# Design review: an antibody Fv against a bacterial NlpC/P60 domain-containing protein

The starting design was an antibody Fv modelled against the loops and a helical stretch of a bacterial NlpC/P60 domain-containing protein.

Target sequence: MIIMGWNARAAGNWARSHAEPGPTNNCATYVRKAIQAGGVIVMNTRNAKDYGPMLEAAGFRRISSTQPARAGDVVVIQPYAGGHAAGHMAIYDGQDWYSDFKQRDFWGGPGYRSSRPAYQMYRKN

Starting design: VH: QVQLVQSGAEVKKPGASVKVSCKASGYTFTNYEIHWVRQAPGQGLEWVGWINFKNGRTFYAQKFRGRVTMTRDTSISTAYMELSRLRSDDTAVYYCARSDGKTLPDGFAYWGRGTLVTVSS VL: QAVLTQPPSVSGAPGQRVTISCTGSSSNIGRGSEVHWYQQLPGTAPKLLIYGNNKRPSGVPDRFSGSKSGTSASLAITGLQAEDEADYYCQSEDDFSQEDVFGGGTQLTVL

Predicted starting complex, target first:
């Protein structure tokens, strides 16, 4: 199969269809695979918090947190004190945020929801 | 001062639906989530779900999926919870609740007075 | 059945100290989810008493305190007073189901 160009809808569909019932500590792997299903290769790195440069190299650009989310948008969330050092990442499918699971909200989990650490949104046009 | 004003008590028959309203007044918060929590007579608190008031996104507890719908009308600062195919064990006081968005981690700092829904034949 | 387990009732005399336990699991309190506590007086809505495990909202006396360890949390009330007679609920989030979960409630009686 030849994938030509960025297909944000296909990326979101992959994330939705492969979501686990709950967290499995694999957020970066799932988001990277979702982006690859959309036709874009993102270089792998160990921790979600470090994916910004990988996304930029793949043609994603930083966008303001005040812009409404669109299908294919990716967030990279920094770790919070007392949480997992890897941070978090998720992809938007047009309706919901997905990591390795369908997230209750943008933040994904109680620790991120209560701490609201720094984050950066990314979009590829 | 923030207040959550809920609609009045409802009496319904099994199989019917009910729609409870929750109007926010007072100062606006940065927290957009309105939570719904119910309490059957003599029983404990049970979380039903929430709605993001800004964008309308919802998340429902598994027990209520397929029977509950949460909506909002931003023009009148009002959230709604509709529960369908009512059963007698849906008899409860239904509360809306929210955090103040300034205290993290959050708890539900603001609660409505509750809406009693009675389901009887 | 409540996801978080609380004793159904506790009692104490005025001036005494009581504690109310809240036992969860590795998917909620044990996963690091914060614990909140509510006081519910008869015929009223719940009132936030403790948030973020151990923090008090403005207006809550310092004789109320909370703690969390492992898969459990505890609410302590010192200098027990007659107006403390109420139902008390713990709340957390289950990280796996993503639902807010409550304890079954504890009825505190002041003797």
């Amino acid at each position: 199969m030849i994938i030509m160009g960025w297909n944000a809808r296909a990326a979101g569909n992959w994330a939705r269809s492969h979501a686990e019932p709950g967290p499995t500590n694999n957020c970066a792997t799932y988001v990277r695979k979702a982006i690859q299903a959309g036709g874009v290769i993102v270089m792998n790195t160990r921790n979600a918090k470090d994916y910004g440069p990988m996304l930029e190299a793949a043609g994603f650009r930083r966008i303001s947190s005040t812009q409404p989310a669109r299908a294919g948008d990716v967030v990279v969330i920094q770790p919070y004190a007392g949480g997992h050092a890897a941070g978090h990442m998720a992809i938007y499918d047009g309706q919901d945020w997905y990591s390795d699971f369908k997230q209750r909200d943008f933040w994904g989990g109680p620790g991120y929801r209560s701490s609201r650490p720094a984050y950066q949104m990314y979009r590829k046009n | 001062q923030v207040q959550l004003v809920q609609s009045g008590a409802e009496v319904k028959k099994p199989g019917a639906s009910v729609k409870v309203s929750c109007k926010a007044s007072g100062y606006t918060f940065t927290n957009y989530e309105i939570h719904w929590v119910r309490q059957a007579p003599g029983q404990g608190l049970e979380w039903v779900g929430w709605i993001n008031f800004k964008n309308g996104r919802t998340f429902y507890a598994q027990k209520f999926r397929g029977r509950v719908t949460m909506t909002r009308d931003t023009s009148i600062s009002t959230a709604y919870m509709e529960l369908s195919r009512l059963r007698s064990d849906d008899t409860a006081v239904y509360y809306c609740a929210r955090s103040d968005g300034k205290t993290l981690p959050d708890g539900f700092a603001y609660w409505g007075r509750g809406t009693l829904v009675t389901v009887s034949s | 059945q409540a996801v978080l387990t609380q004793p159904p009732s506790v009692s104490g005399a005025p001036g005494q100290r009581v504690t109310i336990s809240c036992t969860g699991s590795s998917s909620n309190i044990g996963r690091g989810s914060e614990v909140h506590w509510y006081q519910q007086l008869p015929g009223t809505a719940p009132k936030l008493l403790i948030y973020g495990n151990n923090k008090r909202p403005s207006g809550v006396p310092d004789r109320f305190s909370g703690s969390k360890s492992g898969t459990s949390a505890s609410l302590a009330i010192t200098g027990l007073q007659a107006e403390d007679e109420a139902d008390y609920y713990c709340q957390s989030e289950d990280d796996f189901s993503q639902e807010d979960v409550f304890g079954g409630g504890t009825q505190l009686t002041v003797l």

Binder residues carry a VH or VL label, and all others belong to the target. Numbering is sequential along each chain.

Target R104 sat at the centre, surrounded by VH W47, VH W50 and VH F59 and salt-bridged to VL E93 and VL D100. VL Q98 hydrogen-bonded to the target backbone at K102 and R104. VL S33, VL E93 and VL D95 lay against target P110, while VH R57 paired with target D96.

All structures and binding changes described here are computed predictions, not experimental observations. Each variant was built on the template, meaning the best design up to that point.

## 1. VH F59E and VL Q98R

The way I see it, this pair was a large loss for predicted binding. VH F59 in CDR-H2 had rested on target R104, and VL Q98 in CDR-L3 had hydrogen-bonded to the adjoining backbone. The variant could not be placed reliably, so either lost packing or a new positive charge near R104 may have been responsible.

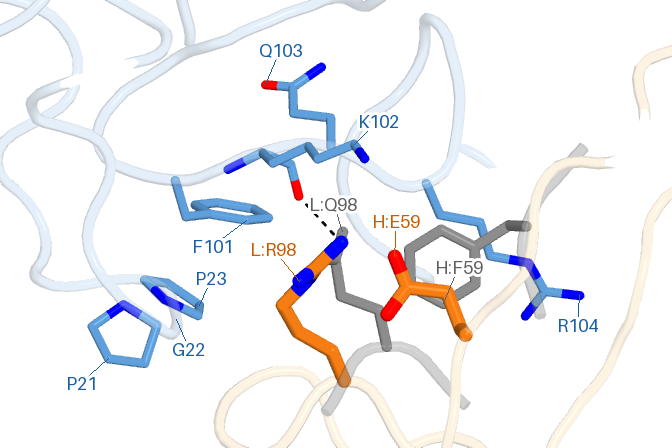
VL Q98R and VH F59E near target F101 to R104, with old side chains in gray, new ones in orange and target residues in blue. Throughout, dashed lines are the polar contacts of just the one model drawn; some don't hold up in repeat predictions, and the text doesn't count them.

## 2. VL E93W

Predicted affinity for the VL E93W variant fell sharply. This CDR-L3 glutamate had bridged target R104 and R113 while touching P110. No dependable pose emerged, but tryptophan was plausibly too bulky for that space.

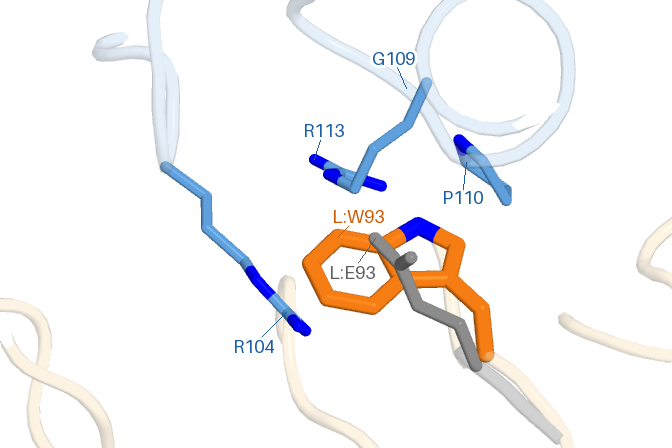
VL E93W overlaid on the template's pose, with target R104, P110 and R113.

## 3. VH E33K, VH F59Q and VH P105N

The modelled affinity of this combination was far below the template's. VH E33 in CDR-H1 had sat near the like-charged target D105, so lysine looked complementary. However, the variant also gave up the ring against target R104 and the CDR-H3 proline against S114. Its placement was uncertain, and the effects could not be separated.

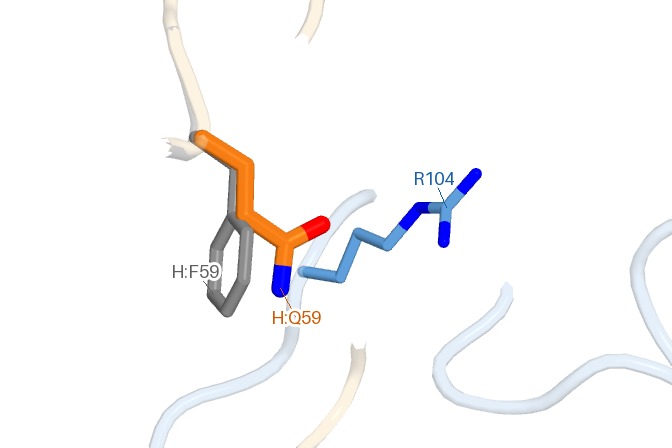
VH F59Q overlaid on the template's pose, beside target R104.

## 4. VH L104N

I read VH L104N as a loss for predicted binding. The CDR-H3 leucine had leaned on target R116. Asparagine may have suited the arginine's hydrocarbon stem less well, though no trustworthy pose was available to support that.

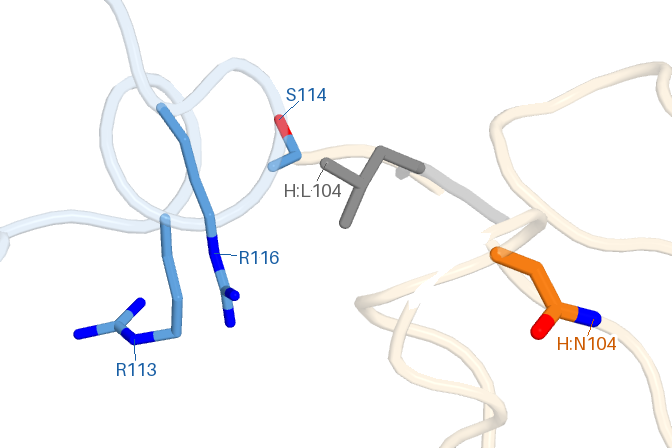
VH L104N overlaid on the template's pose, with target R113, S114 and R116.

## 5. VL E93L

Computed affinity dropped steeply with VL E93L, and the complex could not be modelled with confidence. A branched, nonpolar side chain may have crowded target R104 and R113 while offering none of glutamate's charge pairing.

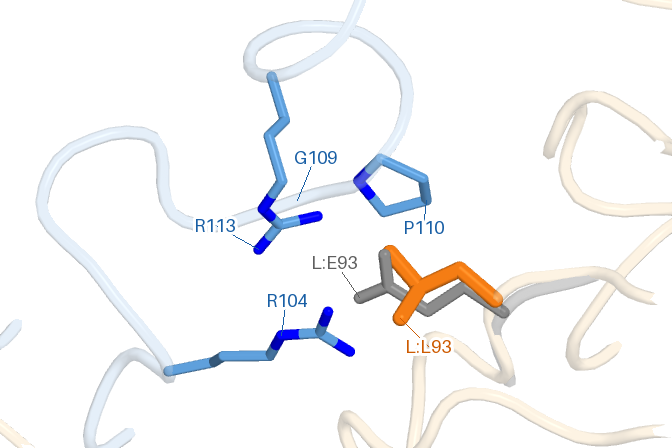
VL E93L overlaid on the template's pose, among target R104, P110 and R113.

## 6. VH P105E, VL E93I and VL F96D

This set left expected affinity greatly diminished. Acids replaced the nonpolar side chains touching target S114 (VH P105) and target P21 and G22 (VL F96), while isoleucine put branched bulk near R104 and R113. Without a reliable pose, no single cause could be assigned. The starting design remained the template.

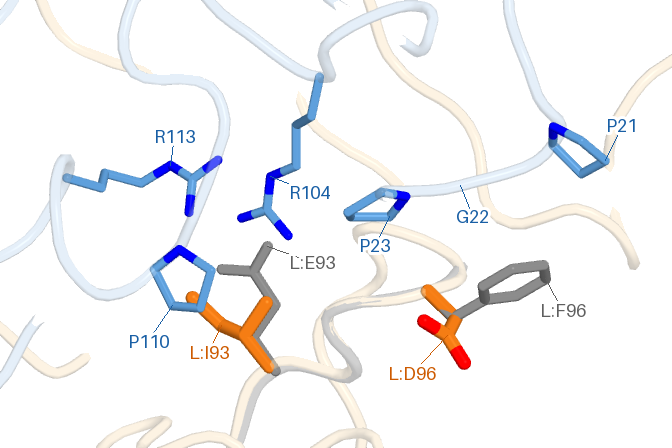
VL E93I and VL F96D overlaid on the template's pose, with target P21 to P23, R104, P110 and R113.

## 7. VH F59W, VL S33A and VL D95E

Together, these were a gain for predicted binding, and all entered the template. Where phenylalanine had reached only target R104, VH W59 also covered K102 and Q103, as a broader ring can. VL A33 in CDR-L1 and VL E95 in CDR-L3 stayed against target P110. The wider packing offered a plausible explanation, but its contribution was not isolated.

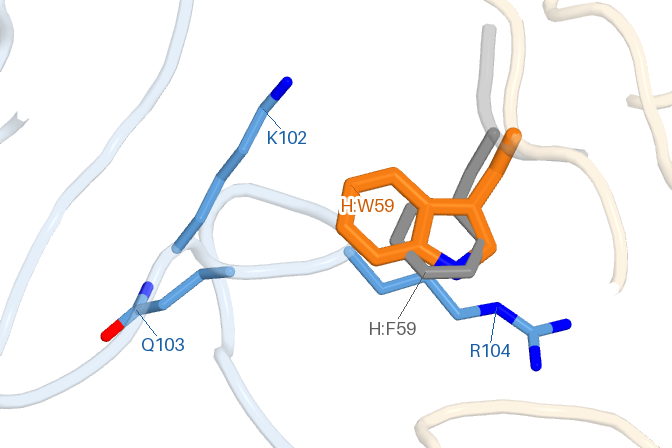
VH F59W beside target K102, Q103 and R104.

## 8. VL E93D, VL F96L and VL D100F

Predicted affinity for this variant went down. VL D93 kept the salt bridges to target R104 and R113, but VL F100 traded charge pairing with R104 for packing. VL L96 only grazed target P23, where phenylalanine had covered G22 and P23. Packing by VH W47 and VH L104 also disappeared, as did the bond from VL Q98 to target K102, suggesting a wider disturbance.

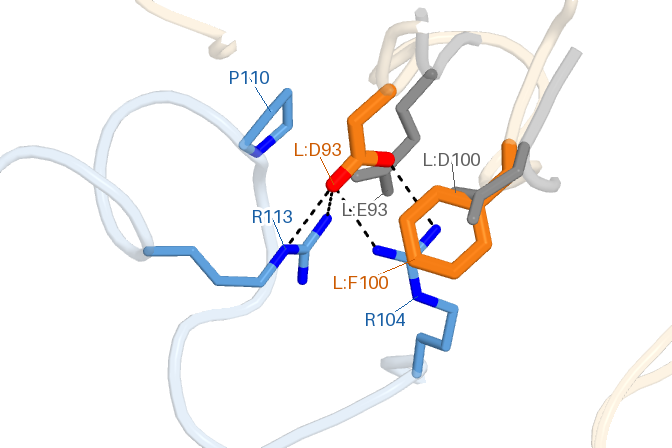
VL E93D and VL D100F with target R104, P110 and R113.

## 9. VL E99W

VL E99W left modelled affinity below the template's. Both side chains at this CDR-L3 position merely brushed target R104. The cost seemed indirect: VH W47 lost contact with R104, VL F96 with G22, and VL Q98 with Q103.

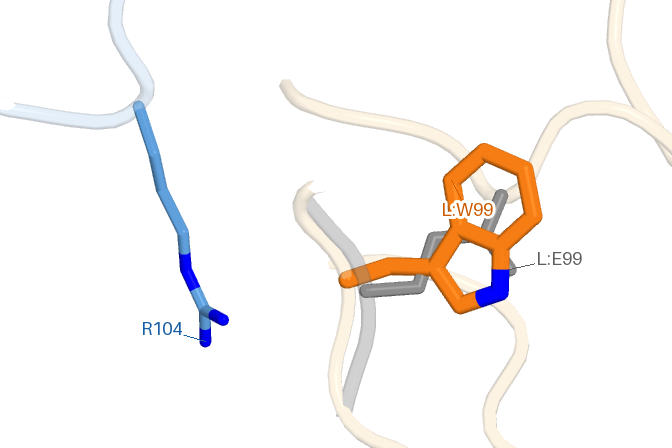
VL E99W near target R104.

## 10. VH L104S and VL R31A

As I see it, this pair was a gain for computed binding, and both were carried forward. VL R31 in CDR-L1 had only skimmed target N25, Y80 and H84, whereas VL A31 hydrogen-bonded to Y80 through its backbone. VH S104 made only faint contact with target R113 and R116. The light-chain loop may have settled better, offsetting the lost leucine packing, but neither substitution was tested alone.

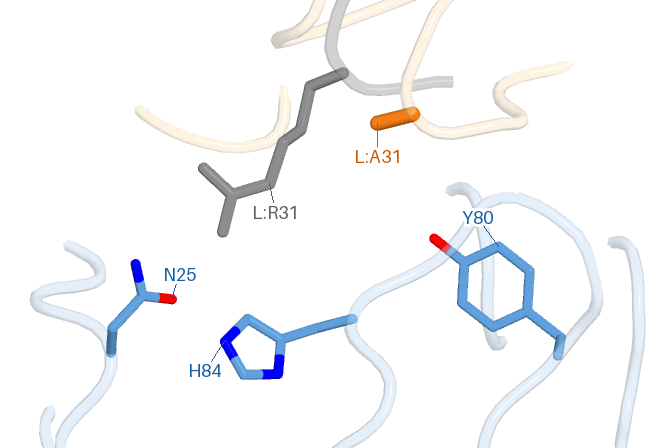
VL R31A with target N25, Y80 and H84.

## 11. VH W59F and VL A33S

Predicted affinity fell a long way with these reversions. VH F59 touched only target R104, giving up K102 and Q103. VL S33 still met P110, but neighbouring VL G32 lost its backbone hydrogen bond to target S114. Some packing returned elsewhere, evidently too little to compensate. At least one of VH W59 and VL A33 therefore appeared important.

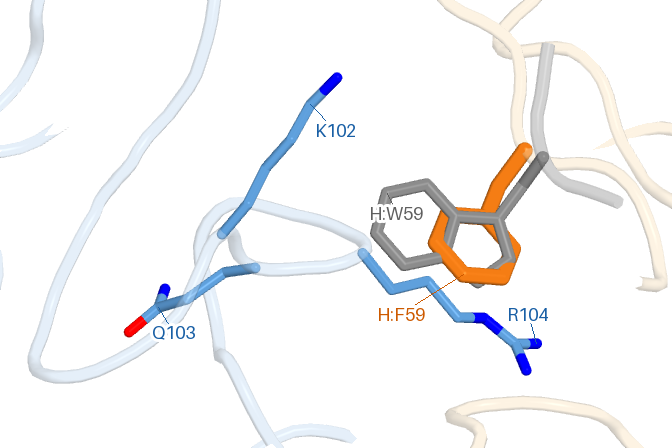
VH W59F beside target K102, Q103 and R104.

## 12. VL E93A

With VL E93A, expected affinity improved over the template, and the substitution was kept. Alanine still touched target P110 but gave up the salt bridges to R104 and R113. VH D106 in CDR-H3 now paired with R113, and VL D100 still served R104. Alongside the tryptophan and leucine results, this suggested that the charge was dispensable if the replacement was small.

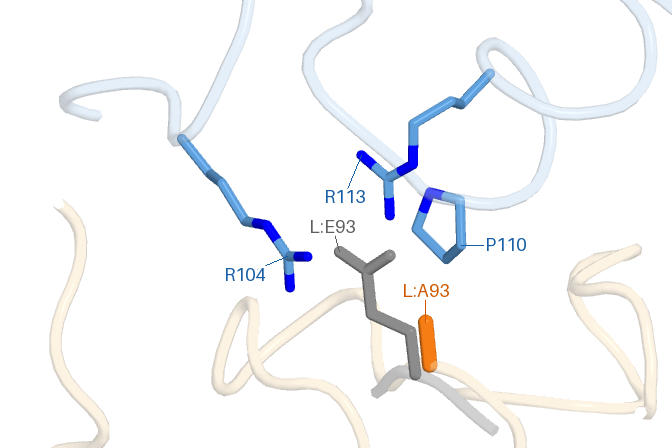
VL E93A with target R104, P110 and R113.

## 13. VL A33Q

I count VL A33Q as a heavy loss for predicted binding. Alanine had sat directly against target P110. The variant had no convincing pose, but a long polar side chain probably did not fit so close to the helix.

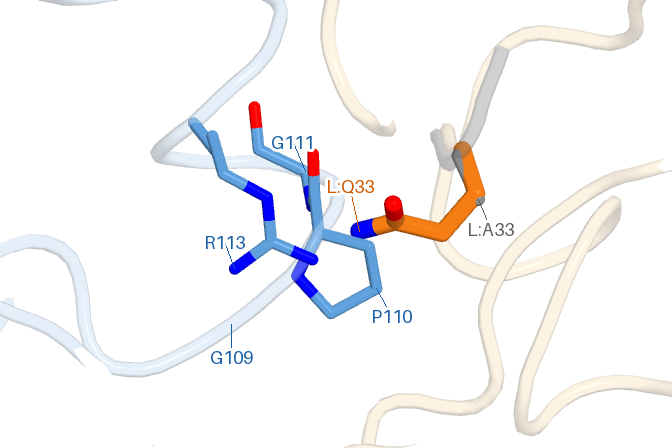
VL A33Q overlaid on the template's pose, with target G109, P110, G111 and R113.

## 14. VL A33V

Computed affinity for VL A33V went far down. Valine still touched target P110, and VL E95 gained a hydrogen bond to H84. However, VH D106 lost its salt bridge to R113, and the hydrogen bonds from VL G32 to S114 and VL Q98 to K102 broke. Even modest extra bulk seemed to wedge the surfaces apart.

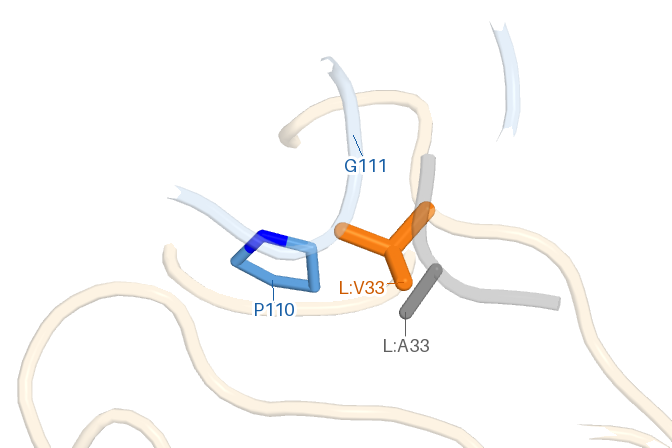
VL A33V beside target P110 and G111.

## 15. VH W50Y, VH W59I and VL D100Y

This combination left predicted affinity much diminished. It shrank the CDR-H2 tryptophans flanking target R104 and removed that arginine's acidic partner. No credible pose resulted, and I suspect R104 had lost too much of its enclosure.

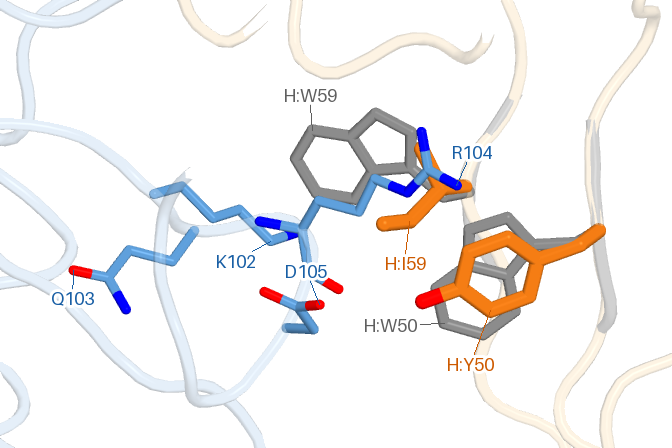
VH W59I and VH W50Y overlaid on the template's pose, with target K102 to D105.

## 16. VH W59F and VL A31R

To my eye, these reversions were a loss for modelled binding. VL R31 kept the backbone bond to target Y80, so that bond did not require alanine. VH F59 again gave up K102 and Q103, and VH R57 lost a hydrogen bond to the R104 backbone. The contacts pointed toward the smaller ring as the cause, without proving it.

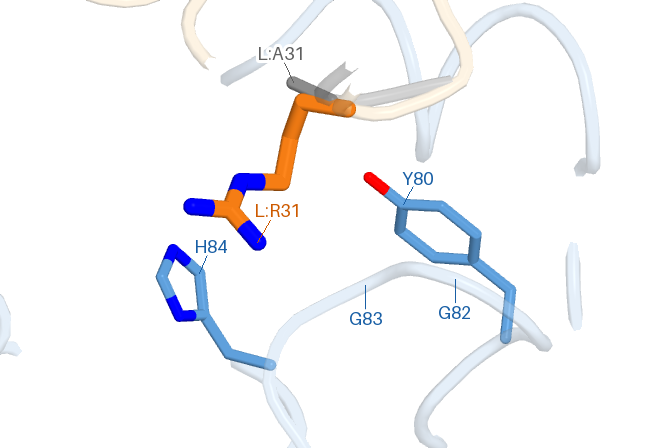
VL A31R with target Y80, G82, G83 and H84.

## 17. VH R57H and VL E95V

Predicted affinity for this pair declined steeply. VH H57 in CDR-H2 kept the bond to the target R104 backbone but, being shorter and mostly neutral, lost the salt bridge to D96. VL V95 still touched P110. The CDR-L1 backbone bonds to target Y80 and S114 vanished, and VH E33 came close to the like-charged D105. Either substitution could have contributed.

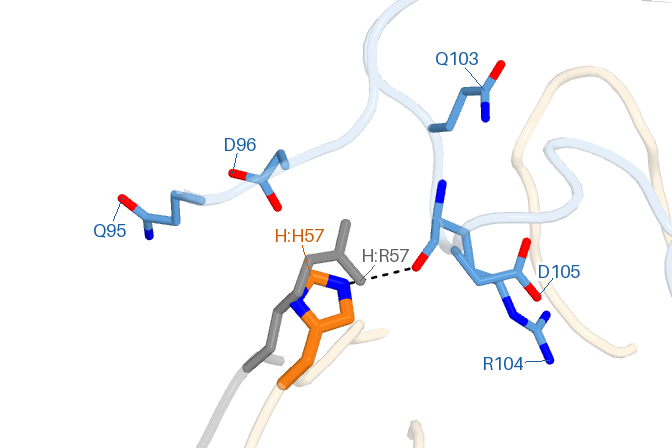
VH R57H with target Q95, D96, R104 and D105.

## The best design and what the target wants

Variant 12 was the best overall, with predicted binding far better than the start. It carried VH F59W, VH L104S, VL R31A, VL S33A, VL E93A and VL D95E.

Final design: VH: QVQLVQSGAEVKKPGASVKVSCKASGYTFTNYEIHWVRQAPGQGLEWVGWINFKNGRTWYAQKFRGRVTMTRDTSISTAYMELSRLRSDDTAVYYCARSDGKTSPDGFAYWGRGTLVTVSS VL: QAVLTQPPSVSGAPGQRVTISCTGSSSNIGAGAEVHWYQQLPGTAPKLLIYGNNKRPSGVPDRFSGSKSGTSASLAITGLQAEDEADYYCQSADEFSQEDVFGGGTQLTVL

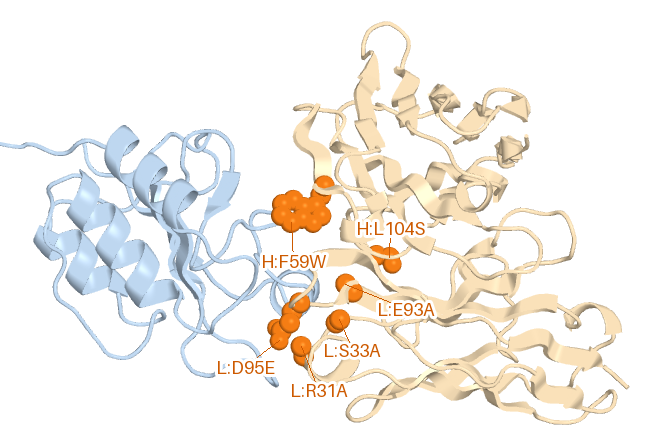
The final complex, with the target in pale blue, the binder in pale orange and side chains that differ from the start as orange spheres.

The predictions favor enclosing target R104 with broad aromatics (VH W47, VH W50 and VH W59) and an acid (VL D100), while VL Q98 hydrogen-bonds to the adjoining backbone. They also favor complementary charges nearby, with VH R57 facing target D96 and VH D106 facing R113. Support for these roles came mostly from contacts and combined substitutions.

The clearest predicted preference is for alanine at VL 33 and VL 93, against target P110. Small side chains there appear to let the CDR-L1 backbone reach S114 and to leave R113 accessible. The predictions argue against bulky or branched replacements at those positions, tryptophan at VL 99, and stripping away the aromatics and remaining acid around target R104.